Editing a nanobody against the flagellar rod protein FlgB

The target is the flagellar basal body rod protein FlgB from Planctomycetota, possibly a single domain of it: MLNRLFGAGSLSALETMLRFSTERQRVIATNLANVDTRGYRARDLSEGDFRRALDGAFAGRGVPGAFDVREAEDAGALKPGGNNVDLESETAKMVRNGLLHGTAATLLAHQFSLLREAVAGHVIS

The starting binder is a nanobody (VHH): QVQLVESGGGVVQPGRSLRLSCAASGSDFRINLMGWYRQAPGKQRELVASILSYGGDTNYADSVKGRFTISRDNSKNTMYLQMNSLKPEDTAVYYCYAVAYRIIGPGTVKVHRYWGQGTQVTVSS

A model of the two together, with the target as the first chain:
């Protein structure tokens, strides 16, 4: 039971979630900053790449070094001037990504707390 | 709604410094990003710098990197732009800019953009 909670796959998956969400936040922030920049096209990370990385982490294959930045699939309509940033869509993605990051950070902290308690409890009991 | 008040513009000699401030006030929205755009006579408005409210990630136009520094005091909802080594081509009206949002449902946000009135920066002998 304890080993499944602290297996390398679980911690690697949480690390993958943190790395993905951290990098994605920067990409979305750049989109938001460029909302009025002529010719700017919104970018994003791939959710498919994330799912594949997460599956690999659970299977013990480690954490990817980086995620590919691609043109955003859910970008807004092309505005005059060639910009396709949709403020509402990008802001919603940022809020959801922040939730992913916060959840992963909380779960990682909880996993370390459980590990610390298991070591302490194992010694006492 | 959010109100933005700029200050700190003026006339300076080349090579000197100015600090712009933008105080945000208002209710019921979370400010996600603040920044500065500028518009020189006969040119289109362009991004100068931006900063995320949380996490502090910054963006700069290439023309100001290394000379300008954006910062924010979240406790005061005030953003600052330190402009060093000013050049005549930095002459423009500088506009404070903010993106704010409210969560209105699962995965759904309402986003508003706010602009200040502008403050003139003139760099000349």
């Amino acid at each position: 039971m304890l080993n499944r909670l602290f297996g390398a796959g679980s911690l690697s998956a949480l690390e993958t979630m943190l790395r993905f969400s951290t990098e994605r936040q920067r990409v979305i922030a750049t989109n938001l900053a460029n909302v009025d920049t002529r010719g700017y096209r919104a970018r994003d990370l791939s959710e498919g790449d994330f799912r594949r990385a997460l599956d690999g982490a659970f299977a013990g294959r480690g954490v990817p070094g980086a995620f590919d930045v691609r043109e955003a699939e859910d970008a807004g309509a092309l505005k005059p001037g060639g910009n396709n940033v949709d403020l509402e869509s990008e802001t919603a993605k940022m809020v959801r990504n922040g939730l992913l990051h916060g959840t992963a950070a909380t779960l990682l902290a909880h996993q370390f707390s459980l590990l610390r308690e298991a070591v302490a409890g194992h010694v006492i009991s | 709604q959010v109100q933005l008040v700029e200050s700190g513009g003026g006339v300076v000699q080349p090579g000197r410094s100015l600090r712009l401030s933008c105080a945000a006030s208002g209710s019921d929205f979370r400010i996600n990003l603040m920044g500065w755009y500028r518009q020189a006579p006969g040119k289109q408005r362009e991004l100068v710098a931006s900063i995320l409210s949380y996490g502090g990630d910054t963006n700069y136009a290439d023309s100001v990197k290394g000379r300008f520094t954006i910062s924010r005091d979240n406790s005061k909802n005030t953003m600052y732009l330190q402009m060093n080594s000013l050049k005549p081509e930095d002459t423009a009206v500088y506009y404070c800019y903010a993106v704010a949002y409210r969560i209105i449902g699962p995965g759904t946000v309402k986003v508003h953009r706010y602009w200040g009135q502008g403050t003139q920066v003139t760099v000349s002998s």

The site is mostly helical, spanning target residues Thr22 to Ala33 and Leu87 to Gly102, with Val35 and Asp36 in a loop. Numbering is sequential along each chain, not an antibody scheme. All structures and binding outcomes here come from computer predictions, not measurements. Each variant is compared with its parent, the best design up to that point.

Problem. What is the predicted binding outcome of L33I in CDR1?

Solution. No meaningful shift, so the parent stays. The binder's Leu33 rests against target Leu32 and Ala33, and isoleucine does the same, as suits two hydrophobic side chains of equal size. A hydrogen bond from framework Gln44 to target Arg38 disappears at little apparent cost.

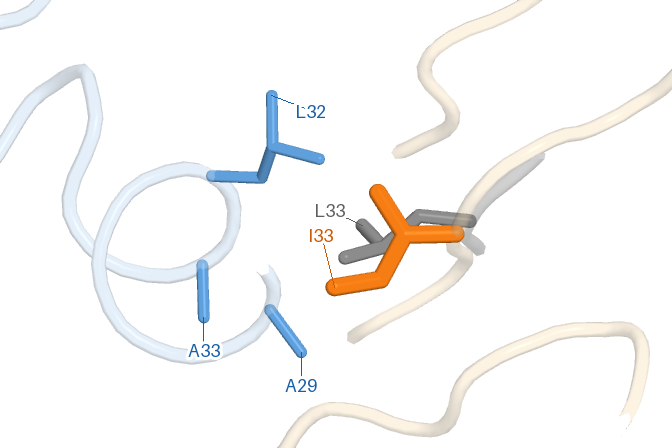
L33I beside target Ala29, Leu32 and Ala33, with the old side chain gray, the new one orange and target residues blue. In every panel, a dashed line is a polar contact in that particular model; the text counts only contacts that most of the models share.

Problem. Is the V111H variant, edited in CDR3, predicted to be a better binder than the parent?

Solution. No, a far poorer one, and it is dropped. The binder's Val111 nestles against target Leu87, Glu88 and Thr91, whereas the histidine variant cannot be placed reliably on the target. A larger, more polar ring probably fits badly where compact valine sits.

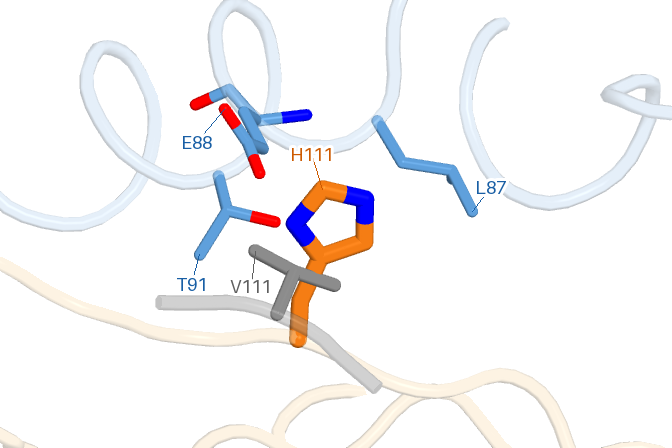
V111H with target Leu87, Glu88 and Thr91.

Problem. Does L33M give better predicted affinity than the parent has?

Solution. Yes, and this variant becomes the parent. In CDR1, Met33 keeps leucine's contact with target Leu32 but gives up Ala33. Framework Tyr37 loses its hydrogen bond to the target's Ala33 backbone and its contact with Asp36, and the binder's Gln44 loses its bond to Arg38. Flexible methionine may settle more easily here, but these losses do not explain the gain.

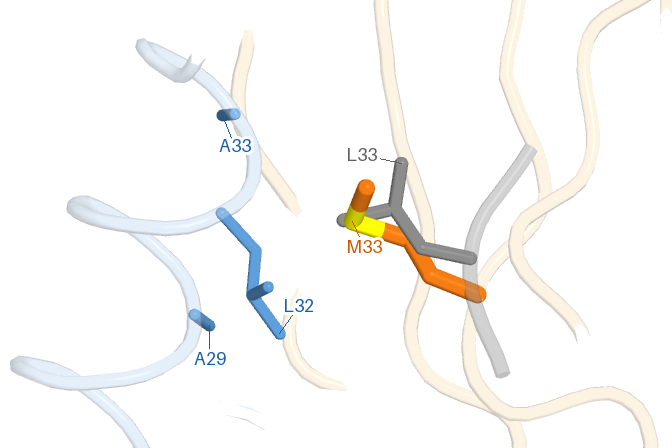
L33M with target Ala29, Leu32 and Ala33.

Problem. Is G107M in CDR3 a predicted upgrade?

Solution. No, more of a sidegrade, and it is not kept. The binder's Gly107 only grazes target Ala92 and Arg96, and methionine merely brushes Arg96, so the added bulk finds little to hold. Elsewhere, binder Val99 gains contact with target Leu87, while binder Tyr54, Tyr101 and Val109 lose links to Gln25, Thr91 and Glu88, respectively.

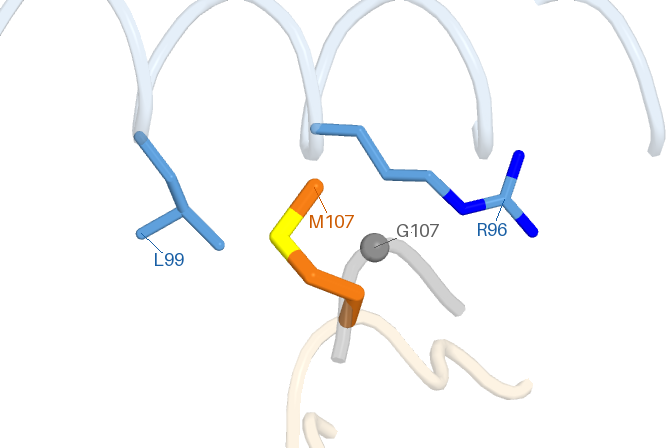
G107M near target Arg96 and Leu99, with the old binder laid onto the new pose.

Problem. If we make L52F/Y101N, in CDR2 and CDR3, do we lose predicted affinity?

Solution. Yes, it falls steeply, and the parent stays. The binder's Leu52 lies against target Gln25, Ala29 and Met94, and its Tyr101 covers Thr91 and Val95. The variant yields no dependable binding arrangement. One edit adds bulk and the other trades an aromatic ring for a small amide, but this pair alone cannot show which is responsible.

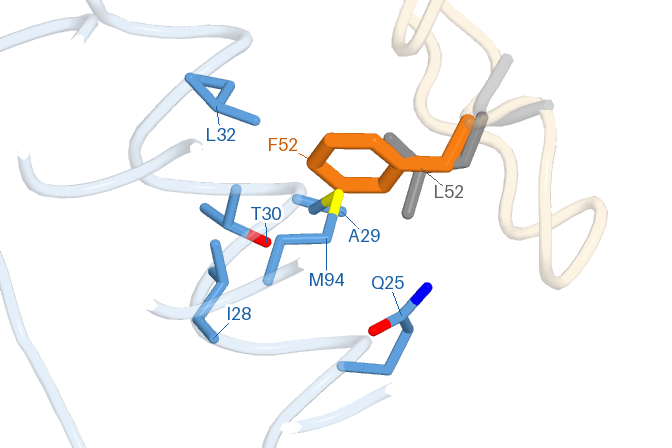
L52F near target Gln25, Ala29, Leu32 and Met94, with the variant laid onto the earlier design's pose.

Problem. What is the predicted outcome of G55L/K110R, in CDR2 and CDR3?

Solution. An improvement, and both edits carry forward. The binder's Gly55 has no lasting contact, but leucine reaches target Gln25 and His101. Arg110, like the lysine before it, only skims target Glu88. Binder Tyr54 also gains contact with target His101, and binder Asn59 gains a hydrogen bond to Thr30. The new leucine packing is a plausible cause, although the edits are not tested separately.

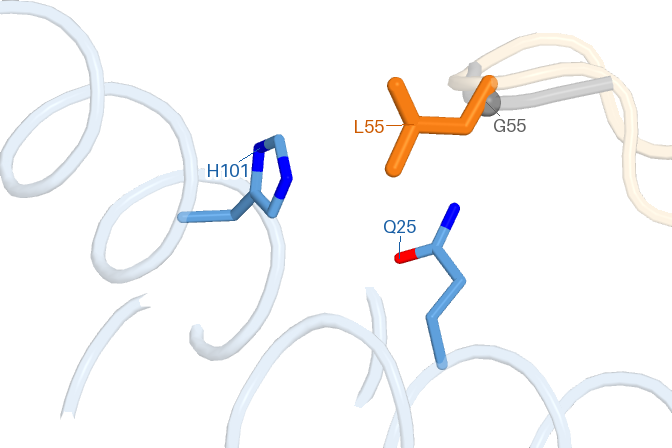
G55L with target Gln25 and His101.

Problem. Is the L55E variant expected to bind better than the parent?

Solution. No, it is a poorer binder in the prediction and is set aside. Glutamate loses leucine's hold on target Gln25 and His101. Nearby, binder Tyr54 swaps its backbone hydrogen bond to Gln25 for packing, while binder Leu47 and Leu52 let go of Ala33 and Gln25, respectively. Although the target residues at this CDR2 spot are polar, their carbon surfaces seem to suit a hydrophobic partner better than an acid.

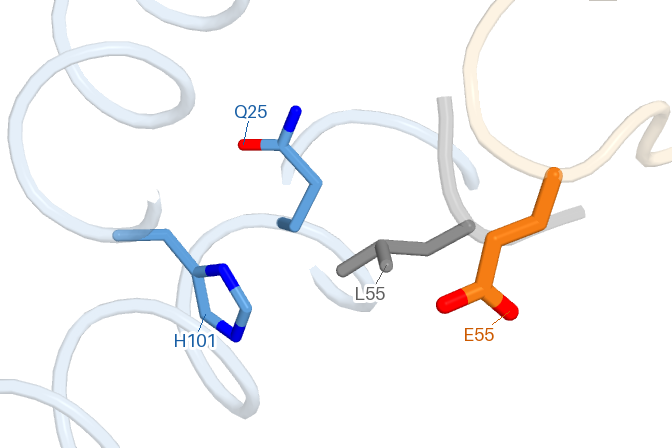
L55E with target Gln25 and His101.

Problem. Does N59I/R110F, in CDR2 and CDR3, give better predicted affinity?

Solution. No, poorer affinity, so neither edit is kept. The binder's Asn59 hydrogen bonds to target Thr30 and touches Ala33. Isoleucine touches Ala29 and Ala33 but cannot form that bond, and Phe110 loses arginine's faint contact with target Glu88. Other contacts shift too, with binder Met33 gaining packing and Leu55 leaving target His101. The missing hydrogen bond may matter, but either edit could be responsible.

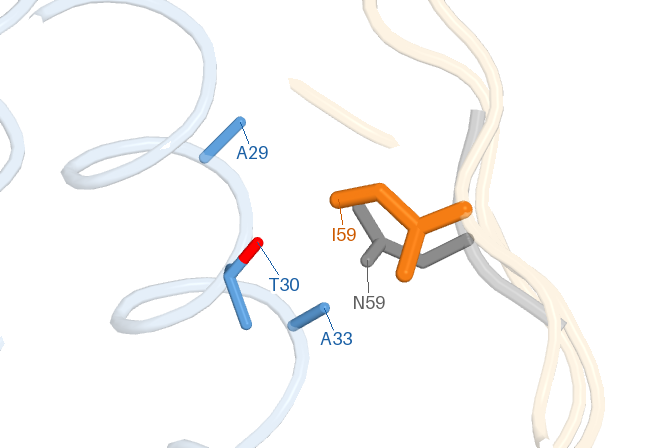
N59I with target Ala29, Thr30 and Ala33.

Problem. Is N32F/R113G, in CDR1 and CDR3, an upgrade in the prediction?

Solution. No, a large downgrade, and the parent stays. The binder's Asn32 lightly touches target Leu32, Thr91 and Met94, while its Arg113 forms a salt bridge with Asp36 and leans on Leu87. The variant has no trustworthy placement on the target. Glycine cannot supply the salt bridge and phenylalanine may crowd the interface, but their effects cannot be separated.

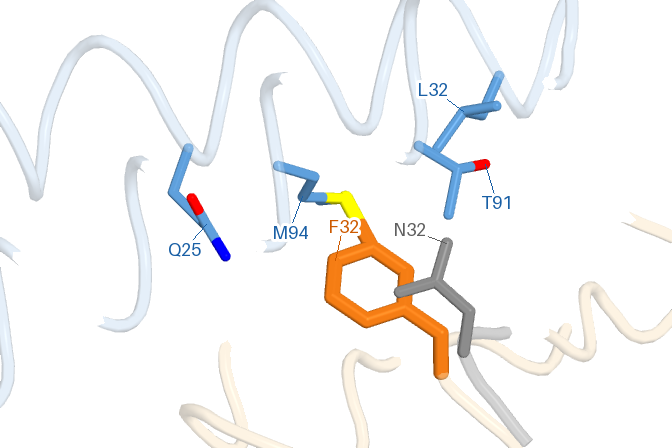
N32F with target Gln25, Leu32, Thr91 and Met94.

Problem. If we make L55D, do we lose predicted affinity?

Solution. Yes, a great deal, and the edit is discarded. Like glutamate, aspartate fails to keep leucine's contacts with target Gln25 and His101, and the same neighboring interactions go with them. Its shorter side chain holds the charge nearer the CDR2 backbone, perhaps making it harder to point toward water.

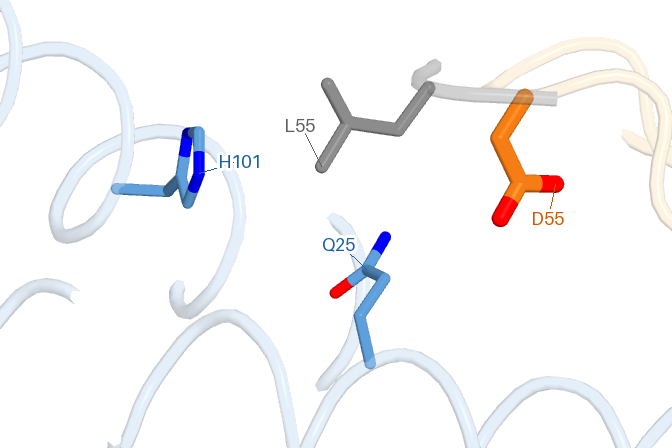
L55D with target Gln25 and His101.

Problem. What is the predicted binding outcome of V99I in CDR3?

Solution. An improvement, giving a new parent. The binder's Val99 touches target Leu87, whereas isoleucine meets target Leu32 instead. One extra carbon may fill this hydrophobic space better, enough to outweigh the loss of binder Tyr54's backbone hydrogen bond to Gln25.

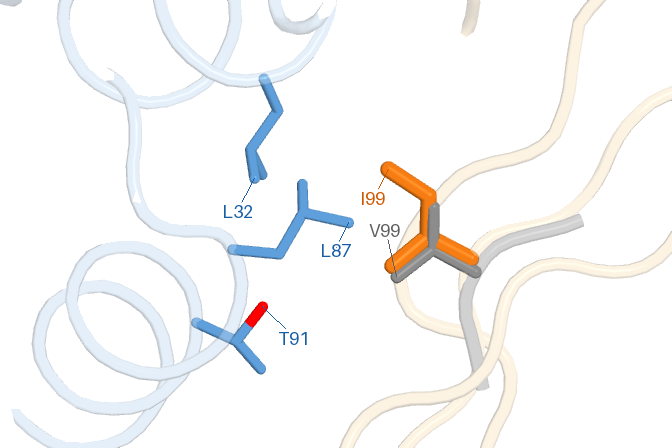
V99I with target Leu32, Leu87 and Thr91.

Problem. Is the Y54K variant, edited in CDR2, a better predicted binder than the parent?

Solution. No, a poorer one, so tyrosine stays. The binder's Tyr54 lies over target Gly98 and His101 and hydrogen bonds to that histidine. Lysine makes no persistent contact. Glycine leaves an open patch on a helix, which a flat ring probably covers better than a flexible, charged chain.

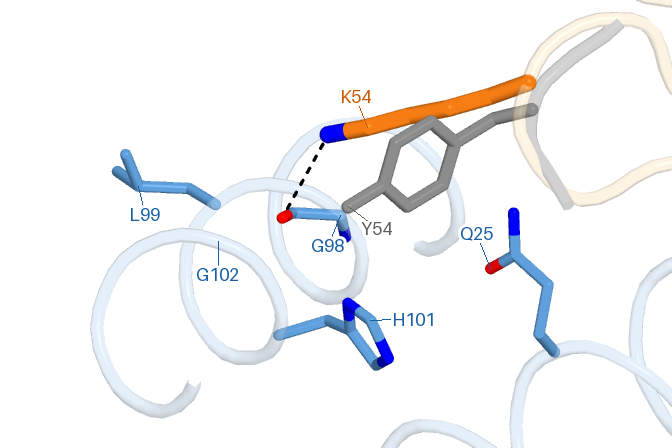
Y54K with target Gln25, Gly98, His101 and Gly102.

Problem. Does Y101R in CDR3 give better modelled affinity than the parent has?

Solution. No, far poorer affinity, and it is dropped. The binder's Tyr101 covers target Thr91 and Val95, while arginine holds neither. Binder Asp57 and Asn59 also lose contact with Arg26 and Ala33, and framework Tyr37 trades its hydrogen bond to Asp36 for one to the Ala33 backbone. The methyl groups of threonine and valine likely offer little to a charged side chain.

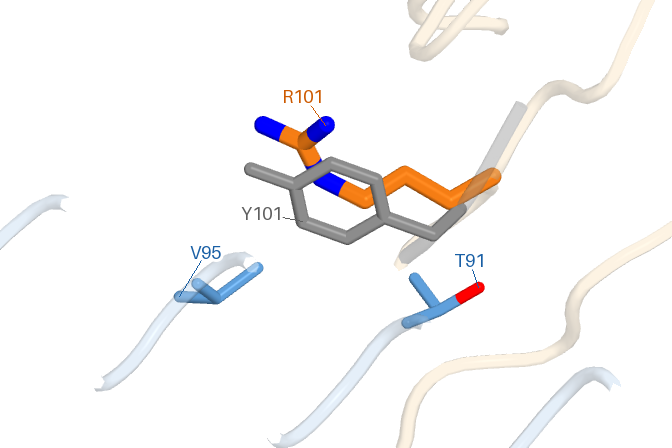
Y101R with target Thr91 and Val95.

Problem. Is Y101M a predicted upgrade?

Solution. No, a large downgrade, and the parent stays. Methionine keeps tyrosine's contact with target Thr91 but misses Val95. Binder Tyr54 gains hydrogen bonds to the target backbone, while binder Tyr37, Leu55 and Asp57 lose links to Asp36, Gln25 and Arg26, respectively. Hydrophobicity alone seems insufficient at binder position 101. Taken with the arginine variant, this suggests that the ring's breadth matters.

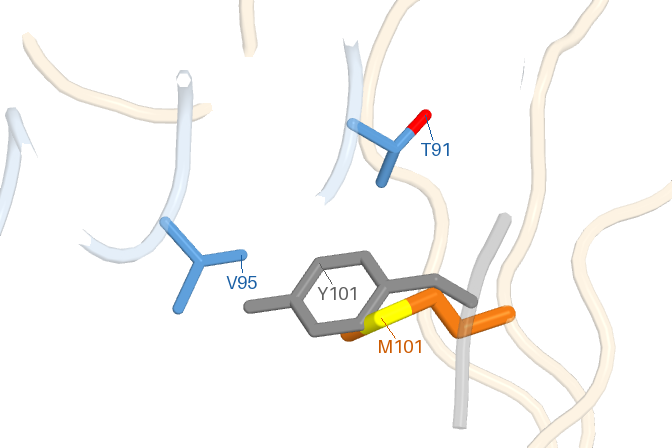
Y101M with target Thr91 and Val95.

Problem. If we make M33Y in CDR1, do we lose predicted affinity?

Solution. Yes, it falls sharply, so methionine stays. In this parent, Met33 touches target Ala29 and Leu32, and tyrosine keeps only Leu32. Binder Tyr37 and Val111 lose hydrogen bonds to Asp36 and Glu88, and binder Asn59 leaves target Ala33. Since leucine, isoleucine and methionine are all accommodated here, the ring is probably too bulky.

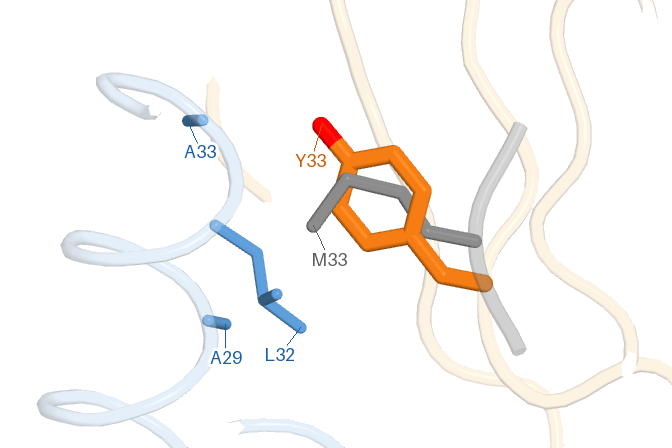
M33Y with target Ala29, Leu32 and Ala33.

Problem. What is the predicted binding outcome of L52F/H112R, in CDR2 and CDR3?

Solution. An improvement, and both edits are kept. The binder's Phe52 retains leucine's contacts with target Ala29 and Met94 and adds Leu32, which binder Met33 relinquishes. Binder Asp57 gains contact with Ala29. Neither histidine nor arginine at binder position 112 engages the target consistently. The ring plausibly fills the hydrophobic patch better, though an indirect effect of Arg112 is possible. This also points to Y101N as the likelier problem in L52F/Y101N, although the parents differ.

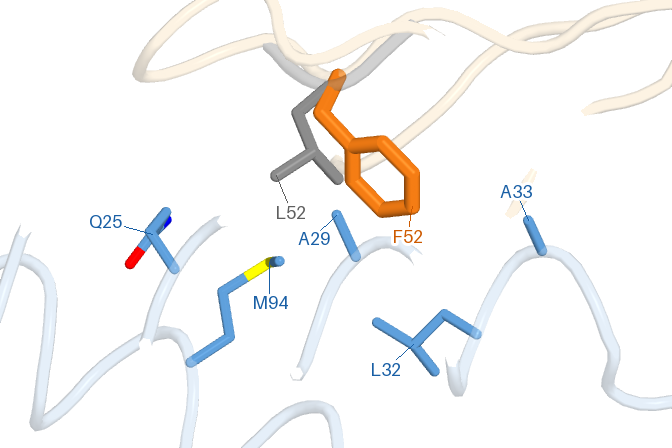
L52F with target Gln25, Ala29, Leu32, Ala33 and Met94.

The best design overall carries L33M/L52F/G55L/V99I/K110R/H112R and is predicted to bind far better than the start, with a confidently modelled interface: QVQLVESGGGVVQPGRSLRLSCAASGSDFRINMMGWYRQAPGKQRELVASIFSYLGDTNYADSVKGRFTISRDNSKNTMYLQMNSLKPEDTAVYYCYAIAYRIIGPGTVRVRRYWGQGTQVTVSS

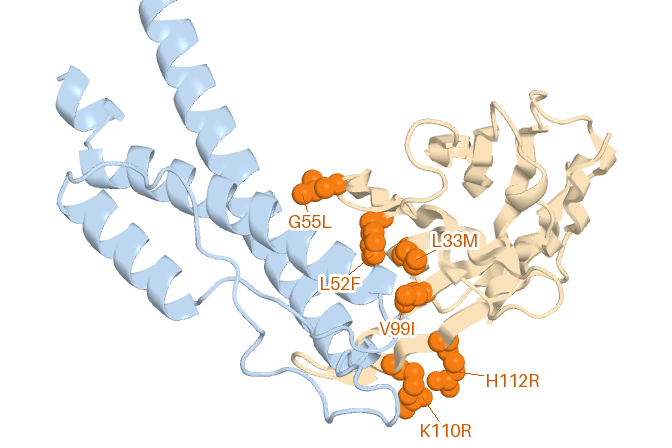
The whole final complex, with the target pale blue, the binder pale orange and side chains that differ from the start as orange spheres.

The predictions favor well-fitted hydrophobic and aromatic side chains against this target's helices. On the binder, that means Phe52 against Ala29, Leu32 and Met94, Tyr54 over Gly98 and His101, Leu55 against Gln25 and His101, and Tyr101 across Thr91 and Val95. Compact Val109 and Val111 sit by the target's Leu87 to Ala92 stretch. Methionine at binder position 33 and isoleucine at 99 are also favored, though neither is a main contact in the final model.

Polar links accompany this packing: binder Asn59 hydrogen bonds to target Thr30, and binder Tyr37 and Arg113 meet target Asp36 through a hydrogen bond and a salt bridge. These look worth keeping, although none is tested alone. The predictions argue against acids at binder position 55, lysine at 54, giving up the ring at 101, and bulky rings at 33 or 111.